# Fitting a nanobody to a Leptospira DUF7660 protein

Target, a DUF7660 domain-containing protein from Leptospira (possibly one domain of it): MERKNVKSKKEFKLFLMELIEDYRQNKEMWECCDIETFLENILVYSEDIIGFYRNSNLDLNPEIASWQLFADILCGARIYE

Starting nanobody: EVQLVESGGGVVQPGGSLRLSCAASGFTSSLRRMYWYRQAAGIERELIASISRLDRTEYVDSVKGRFTISRDNSENTMYLQMNSLRAEDTGLYYCAKLGVPTDEELSRLKRSDYWGQGTLVTVSS

Here is the predicted structure of the unmutated complex.
């Protein structure tokens, strides 16, 4: 699933619907098997996500809460453990 | 620059013990989920143990009860305590960690790993 702009509650809802579908279609590619593992992946990726923005030349400050930040954390938690 | 350096390998008799270390440097934060792999001659690397950020551990059946993975975040170091060693445990032991993904890696669900150079364990009488 490609990264998209998520700037509102409505867009975040659409992102979550797409994330659910990504799980249904690509379950075996996700690096987690249960809820506890996924929550842990959220934790560790939220600590390191500034590396994603630097590596991608994206101008987002992860110290400031935003819909985009939350979407990006959930997206990375699929594979970052 | 990210580096992983294994140490603690050596020659030991069957039934003996060794403790491996994996020192990590160049990361912007403390250790995350880390892995131990081993490779016997002529065989592909085998994942044998992992430890999560919250110290959740997993082991392959062949090492359960004999090997213990742990870490010290203040030293940025992971350990593998190997007890009751057997001849079949002989091999090159590697530590590994996932890199922070790029946008393309996230889009394609691809991983990018960092590896150490390995430390040799020989179990012989």
């Amino acid at each position: 699933m490609e990264r998209k702009n998520v700037k509102s509650k409505k867009e975040f809802k659409l992102f979550l619907m797409e994330l659910i579908e990504d799980y249904r279609q690509n379950k075996e590619m996700w690096e987690c098997c249960d809820i506890e593992t996924f929550l842990e992946n959220i934790l560790v990726y939220s600590e390191d996500i500034i590396g994603f923005y630097r590596n991608s030349n994206l101008d987002l400050n992860p110290e400031i809460a935003s819909w985009q930040l939350f979407a990006d954390i959930l997206c990375g938690a699929r594979i970052y453990e | 620059e990210v580096q992983l350096v294994e140490s603690g390998g050596g020659v030991v008799q069957p039934g003996g013990s060794l403790r491996l270390s994996c020192a990590a440097s160049g990361f912007t934060s403390s250790l995350r989920r880390m892995y131990w792999y081993r490779q016997a001659a002529g065989i592909e690397r085998e994942l044998i143990a992992s430890i999560s950020r919250l110290d959740r551990t997993e082991y392959v059946d062949s090492v359960k009860g004999r090997f213990t993975i742990s870490r010290d975040n203040s030293e940025n170091t992971m350990y593998l305590q190997m007890n009751s060693l057997r001849a079949e445990d002989t091999g090159l032991y590697y530590c590994a960690k996932l890199g922070v993904p790029t946008d393309e890696e996230l889009s394609r669900l691809k991983r990018s790993d960092y590896w150490g150079q390995g430390t040799l364990v020989t179990v012989s009488s």

The site combines helices, which display both acidic and hydrophobic side chains, with a tail formed by target I79, Y80 and E81. The nanobody's CDR1 loop meets target V44, E47, D48 and E81, while CDR2 lies along target D34, T37, E40 and V44. CDR3 reaches from target F52 across the tail to target M29. Numbering is sequential along each chain and follows no antibody scheme.

Every structure and outcome here is computed, and none is measured. Each round mutates the incumbent, the best design so far, and only an improvement replaces it. Residues belong to the binder unless marked as the target's.

## CDR3 and the CDR2 edge

Round 1. How does K110P, in CDR3, alter the interaction with the target?

Result: The predicted interaction is diminished. K110 only grazes target I79, yet with proline the complex cannot be placed reliably. Proline restricts the backbone and lacks an amide hydrogen, so it may distort the loop.

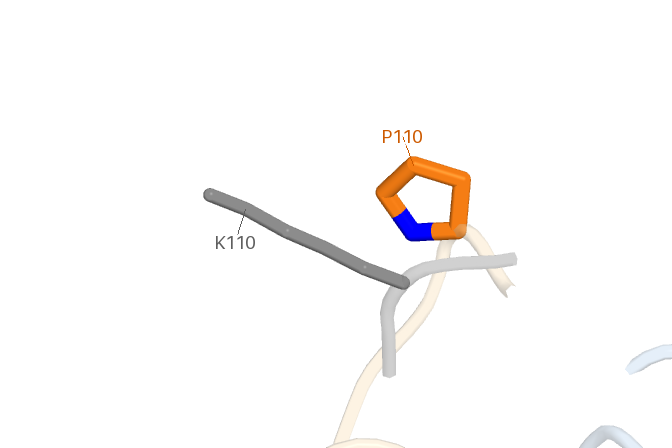
K110P is overlaid on the incumbent's pose, with the old side chain gray and the new one orange; target residues, blue in other close-ups, are too distant to appear. Only one of the repeated predictions is pictured each time, with dashes for its possible hydrogen bonds; only those that persist from model to model count as bonds in the text.

Round 2. What verdict would you give R56T/T102G for binding the target?

Result: Unfavourable; predicted binding goes down. R56 in CDR2 forms a salt bridge with target D34 and a hydrogen bond to target T37, while T102 in CDR3 brushes target F52. The variant has no dependable pose. Threonine's shorter reach or glycine's flexibility could be responsible.

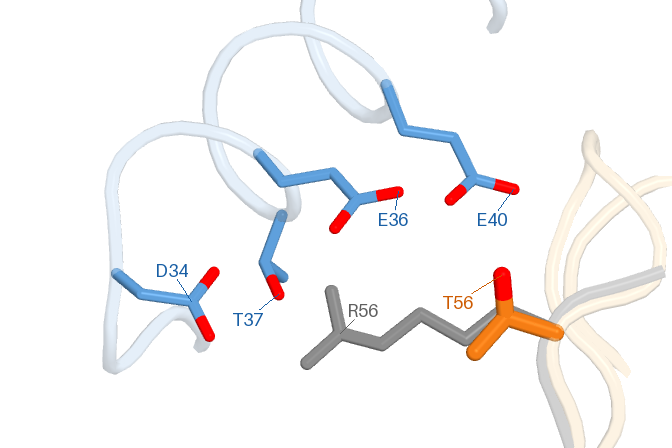
R56T is overlaid on the incumbent's pose beside target D34, E36, T37 and E40.

Round 3. Does S29R/L109F damage binding?

Result: It doesn't; modelled binding is about the same, so the incumbent stays. In CDR1, R29 reaches target E47, where serine has no steady partner. In CDR3, F109 rests against the same residues as leucine, target N26, M29, W30, R78 and I79, suggesting room for a ring. The loop also gains contacts with target N55 and S56 but loses a backbone hydrogen bond to target M1.

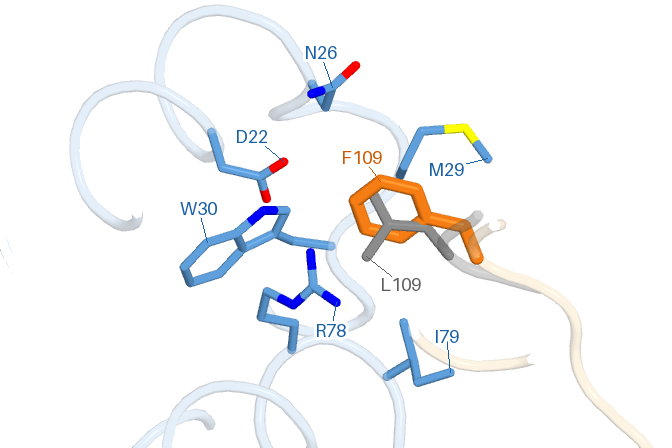
L109F is shown among target N26, M29, W30, R78 and I79.

Round 4. How does P101L change the interaction?

Result: It is predicted to weaken. P101 in CDR3 nestles against target Y45 and Y80, and the leucine variant finds no convincing placement. Proline's compact ring probably suits these aromatic neighbours while holding the loop in shape.

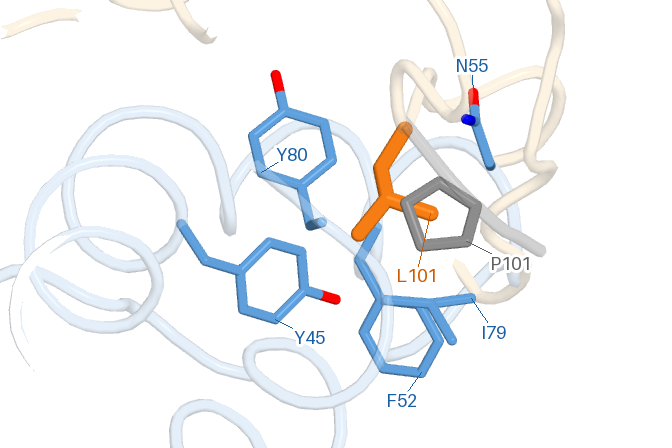
P101L is superimposed on the incumbent near target Y45, F52, N55, I79 and Y80.

## CDR1, CDR3 and the target's tail

Round 5. What is your verdict on S29Q/R32N/R33N/L109T?

Result: Unfavourable; computed binding falls. S29 has no steady contact, but R32 forms salt bridges with target E47 and D48, and R33 with target E81. Both CDR1 charges disappear, and a small polar residue replaces the leucine lying against target M29 and I79. The resulting pose is uncertain, and no single mutation can take the blame.

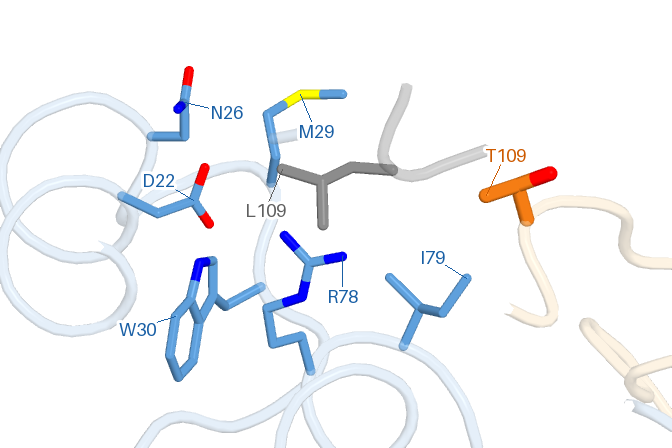
L109T is overlaid on the incumbent's pose among target N26, M29, W30, R78 and I79.

Round 6. Does S29Y/R33Y harm binding?

Result: It doesn't; predicted binding is stable, and the incumbent remains. Position 29 still has no lasting partner. Y33 gives up the salt bridge to target E81 but keeps the packing and backbone hydrogen bond. Elsewhere, R53 gains polar contacts with target E40 and N41, and L109 leaves target W30. The charge at 33 seems dispensable in this setting.

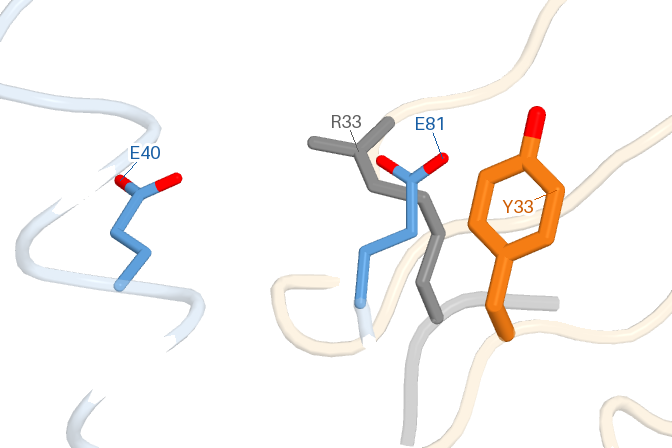
R33Y is shown with target E40 and E81.

Round 7. How does V100R/R108M, in CDR3, affect the interaction?

Result: The modelled interaction is diminished. V100 sits against target G51, F52 and Y80, whereas R108 only skims target M29. No reliable complex emerges for the variant. A long, charged arginine plausibly fits valine's hydrophobic seat poorly, though the pair does not isolate that effect.

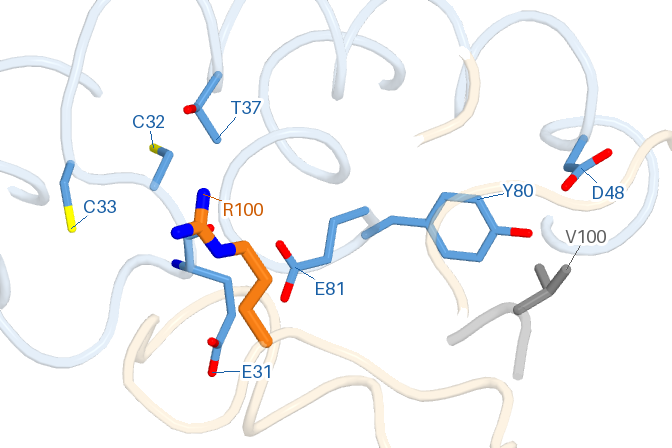
V100R is superimposed on the incumbent, with target residues including E31, T37, D48, Y80 and E81.

Round 8. What verdict would you give R32S?

Result: Favourable; predicted binding goes up, and this becomes the incumbent. R32 leans on target V44 and pairs with target E47 and D48. Serine touches target Y80 instead, while neighbouring L31 settles against target V44 and E47, and R56 gains a salt bridge to target E40. A smaller residue may let CDR1 seat better, outweighing the lost exposed charge pairs.

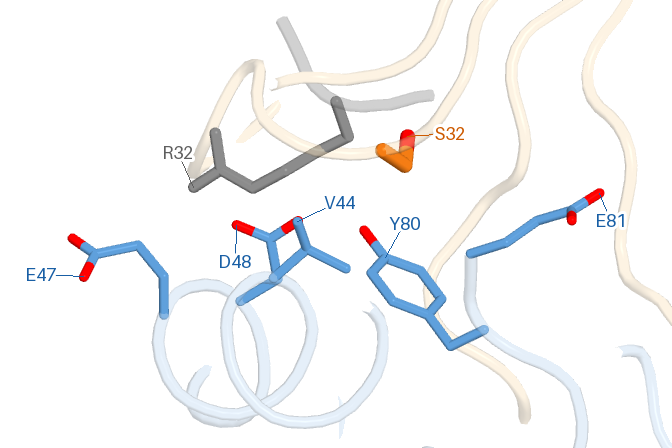
R32S is shown with target V44, E47, D48, Y80 and E81.

## CDR3 along the helices

Round 9. Does R53L/L109Y damage binding?

Result: It doesn't; computed binding holds roughly level, and neither mutation is kept. In CDR2, L53 retains arginine's contact with target V44 and adds target L43. Y109 hydrogen-bonds to target D22 and N26 and stays against target M29 and I79, but leaves target W30 and R78. S107 also loses its bond to target M1, so gains and losses may cancel.

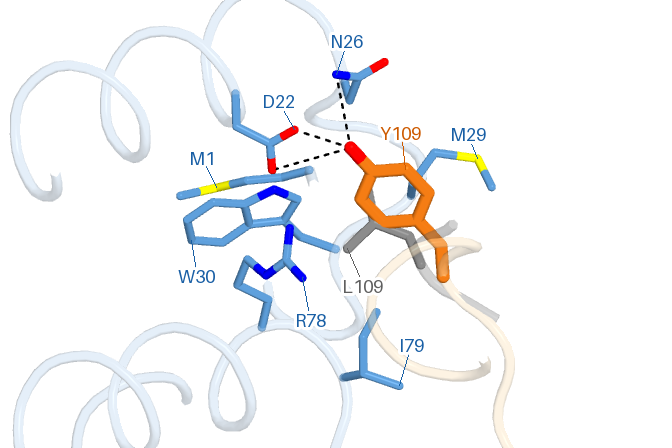
L109Y is shown among target D22, N26, M29, W30, R78 and I79.

Round 10. How does L109G alter the interaction?

Result: The predicted interaction is diminished, and the binder's position becomes uncertain. Glycine has no side chain to replace leucine's contacts with target N26, M29, W30, R78 and I79. Since variants carrying phenylalanine or tyrosine hold up, this patch appears to need a sizeable, largely nonpolar residue.

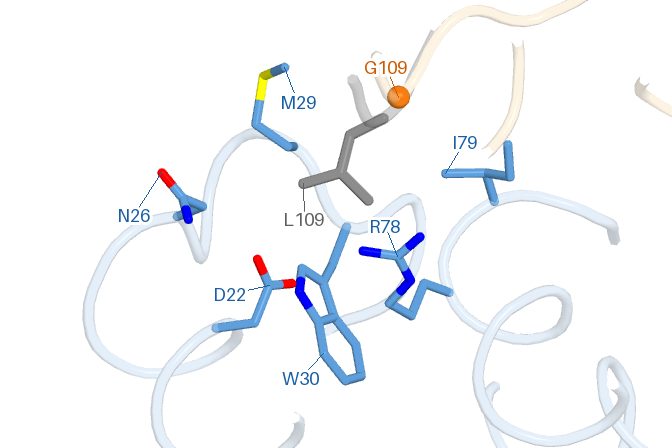
L109G is overlaid on the incumbent's pose near target N26, M29, W30, R78 and I79.

Round 11. How would you judge D103I/L106I for binding?

Result: Favourable; modelled binding rises, and both mutations join the incumbent. D103 touches target R3 and F52, while I103 lies against target F52 and S56. I106 trades leucine's packing against target F52, G76 and I79 for target C75, keeping the backbone hydrogen bond to target R78. L31 slips off target V44. Isoleucine may suit the aromatic ring of target F52 better than aspartate does, but the credit belongs to the pair.

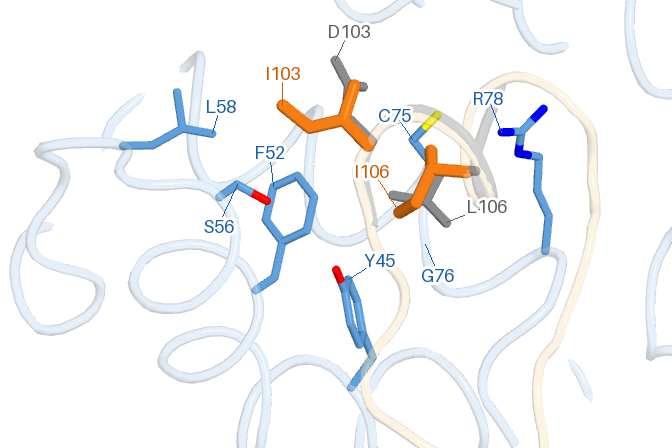
D103I and L106I are shown with target F52, S56, L58, C75, G76 and R78.

## The rim of the interface

Round 12. Does S32N/D55G hurt binding?

Result: It doesn't; predicted binding is steady, and the incumbent stands. Asparagine touches target Y80 as serine does, and position 55 in CDR2 has no regular partner before or after. Y35 adds packing against target E81 without evident benefit.

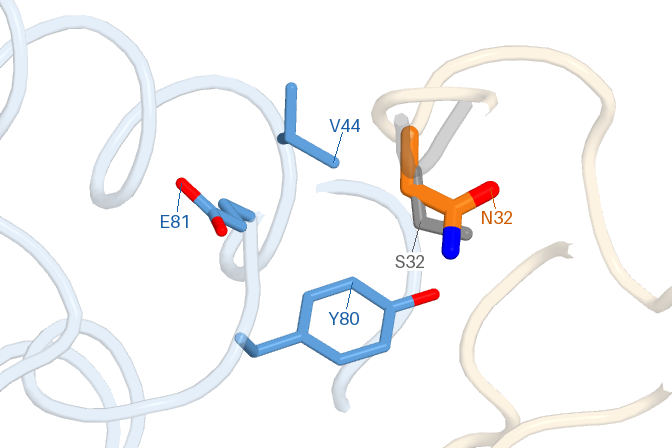
S32N is shown beside target V44, Y80 and E81.

Round 13. What does S30K/E105W do to the interaction?

Result: The computed interaction is greatly diminished, with no trustworthy pose. In the incumbent, S30 in CDR1 only brushes target D48, and E105 in CDR3 hardly reaches target I79. Such faint contacts do not explain so large a loss.

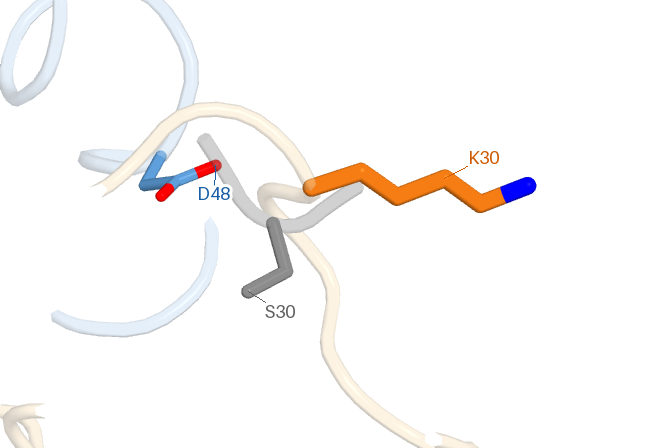
S30K is superimposed on the incumbent beside target D48.

Round 14. What verdict does R56L/G99L earn?

Result: Neutral; predicted binding is flat, and the pair is set aside. Replacing R56 removes a hydrogen bond to target T37 and reduces a salt bridge with target E40 to a glancing touch. Position 99 in CDR3 just grazes target Y80 either way. The polar contacts of R56 therefore look replaceable.

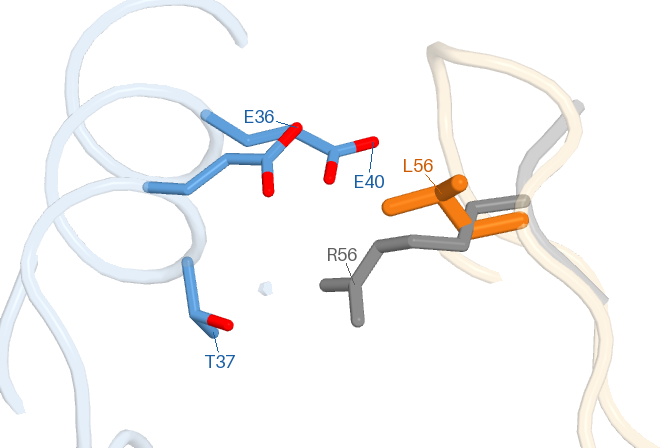
R56L is shown with target E36, T37 and E40.

## The tail backbone and the nearby helix

Round 15. Does L98Q/T102D, in CDR3, damage binding?

Result: It doesn't; predicted binding improves greatly, giving a new incumbent. L98 rests against target Y80 and E81. Glutamine keeps the contact with target Y80 and hydrogen-bonds to the backbone of target I79 and E81, which leucine's side chain cannot do. D102 exchanges threonine's faint touch on target F52 for packing against target N55, and the backbones of V100 and I103 gain hydrogen bonds to target N55 and S56, respectively. Either mutation could contribute.

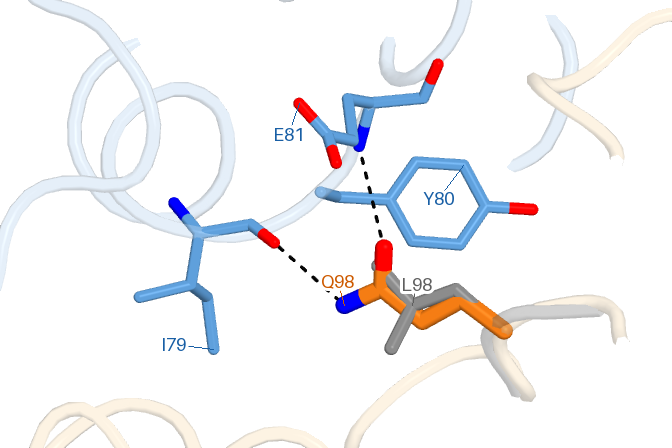
L98Q is shown against target I79, Y80 and E81.

Round 16. How does T28I/S32G/R53Y/K110I alter the interaction?

Result: The modelled interaction is enhanced, and all four are carried forward. I28 keeps threonine's contact with target D48 and adds the hydrophobic target I50. G32 leaves target Y80 and only skims target V44 and E81. Nearby, the S29 backbone bonds to target D48, and L31 settles on target V44 and E47.

Y53 loses arginine's packing against target L43 and V44 and its salt bridge to target E47, while position 110 still only brushes target I79. L54, P101 and L109 also shed some packing. A better seated CDR1 may outweigh these losses, though no mutation is tested alone.

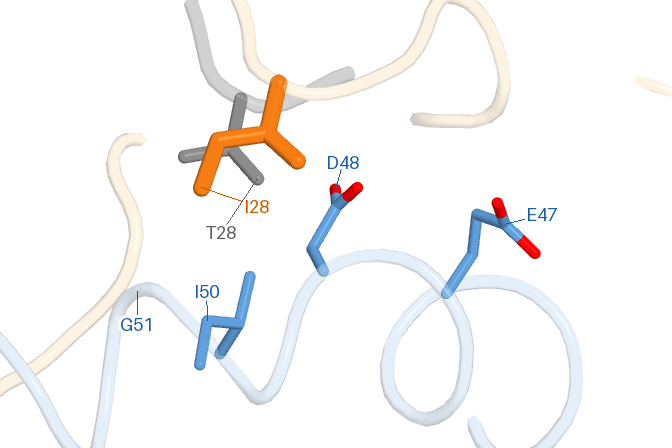
T28I is shown with target E47, D48, I50 and G51.

Round 17. What verdict would you give Q98L?

Result: Strongly unfavourable; predicted binding drops sharply, and Q98 stays. Leucine loses glutamine's hydrogen bonds to the target's tail and makes no steady contact. I28, S29 and S107 also lose contacts, although L54 gains a backbone bond to target E40. This single reversal isolates position 98 and suggests that its amide anchors the wider interface.

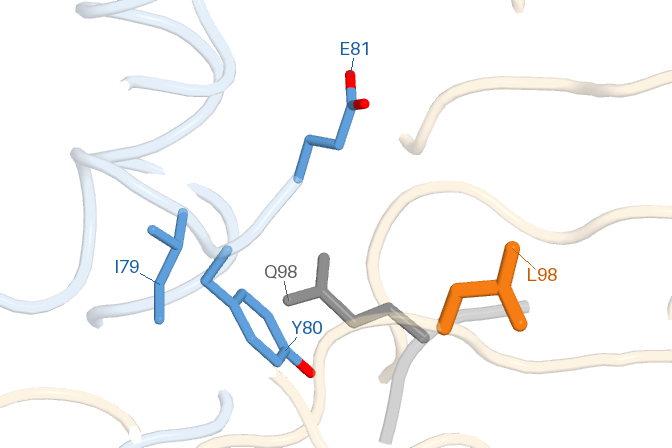
Q98L is shown beside target I79, Y80 and E81.

## The whole interface

The best design comes from round 16 and is predicted to bind far better than the start, with a confidently modelled interface. It carries T28I/R32G/R53Y/L98Q/T102D/D103I/L106I/K110I.

Final nanobody: EVQLVESGGGVVQPGGSLRLSCAASGFISSLGRMYWYRQAAGIERELIASISYLDRTEYVDSVKGRFTISRDNSENTMYLQMNSLRAEDTGLYYCAKQGVPDIEEISRLIRSDYWGQGTLVTVSS

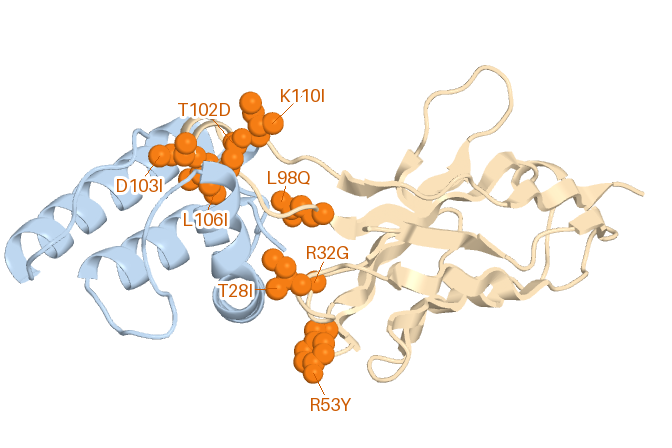
The final complex is shown with the target pale blue, the binder pale orange and the side chains that differ from the start as orange spheres.

The predictions favour a binder that hydrogen-bonds to the target's tail and surrounds it with nonpolar packing. The clearest preference is glutamine at 98, which reaches the tail's backbone while R33, Y35 and R111 also engage target E81. Compact hydrophobic residues at 100, 101, 103 and 106 suit the surface around target Y45, F52, I79 and Y80, although only P101 is tested alone. Position 109 appears to need leucine or an aromatic ring against target M29 and I79.

In CDR1, the predictions favour a small residue at 32, with I28 and L31 lying against the helical surface. Salt bridges from 32, 33, 53 and 56 appear negotiable despite the target's many acidic residues. The changes to avoid are leucine at 98 or 101, glycine at 109 and proline at 110. Evidence from combined mutations also argues against arginine at 100, threonine at 109, R56T/T102G and especially S30K/E105W.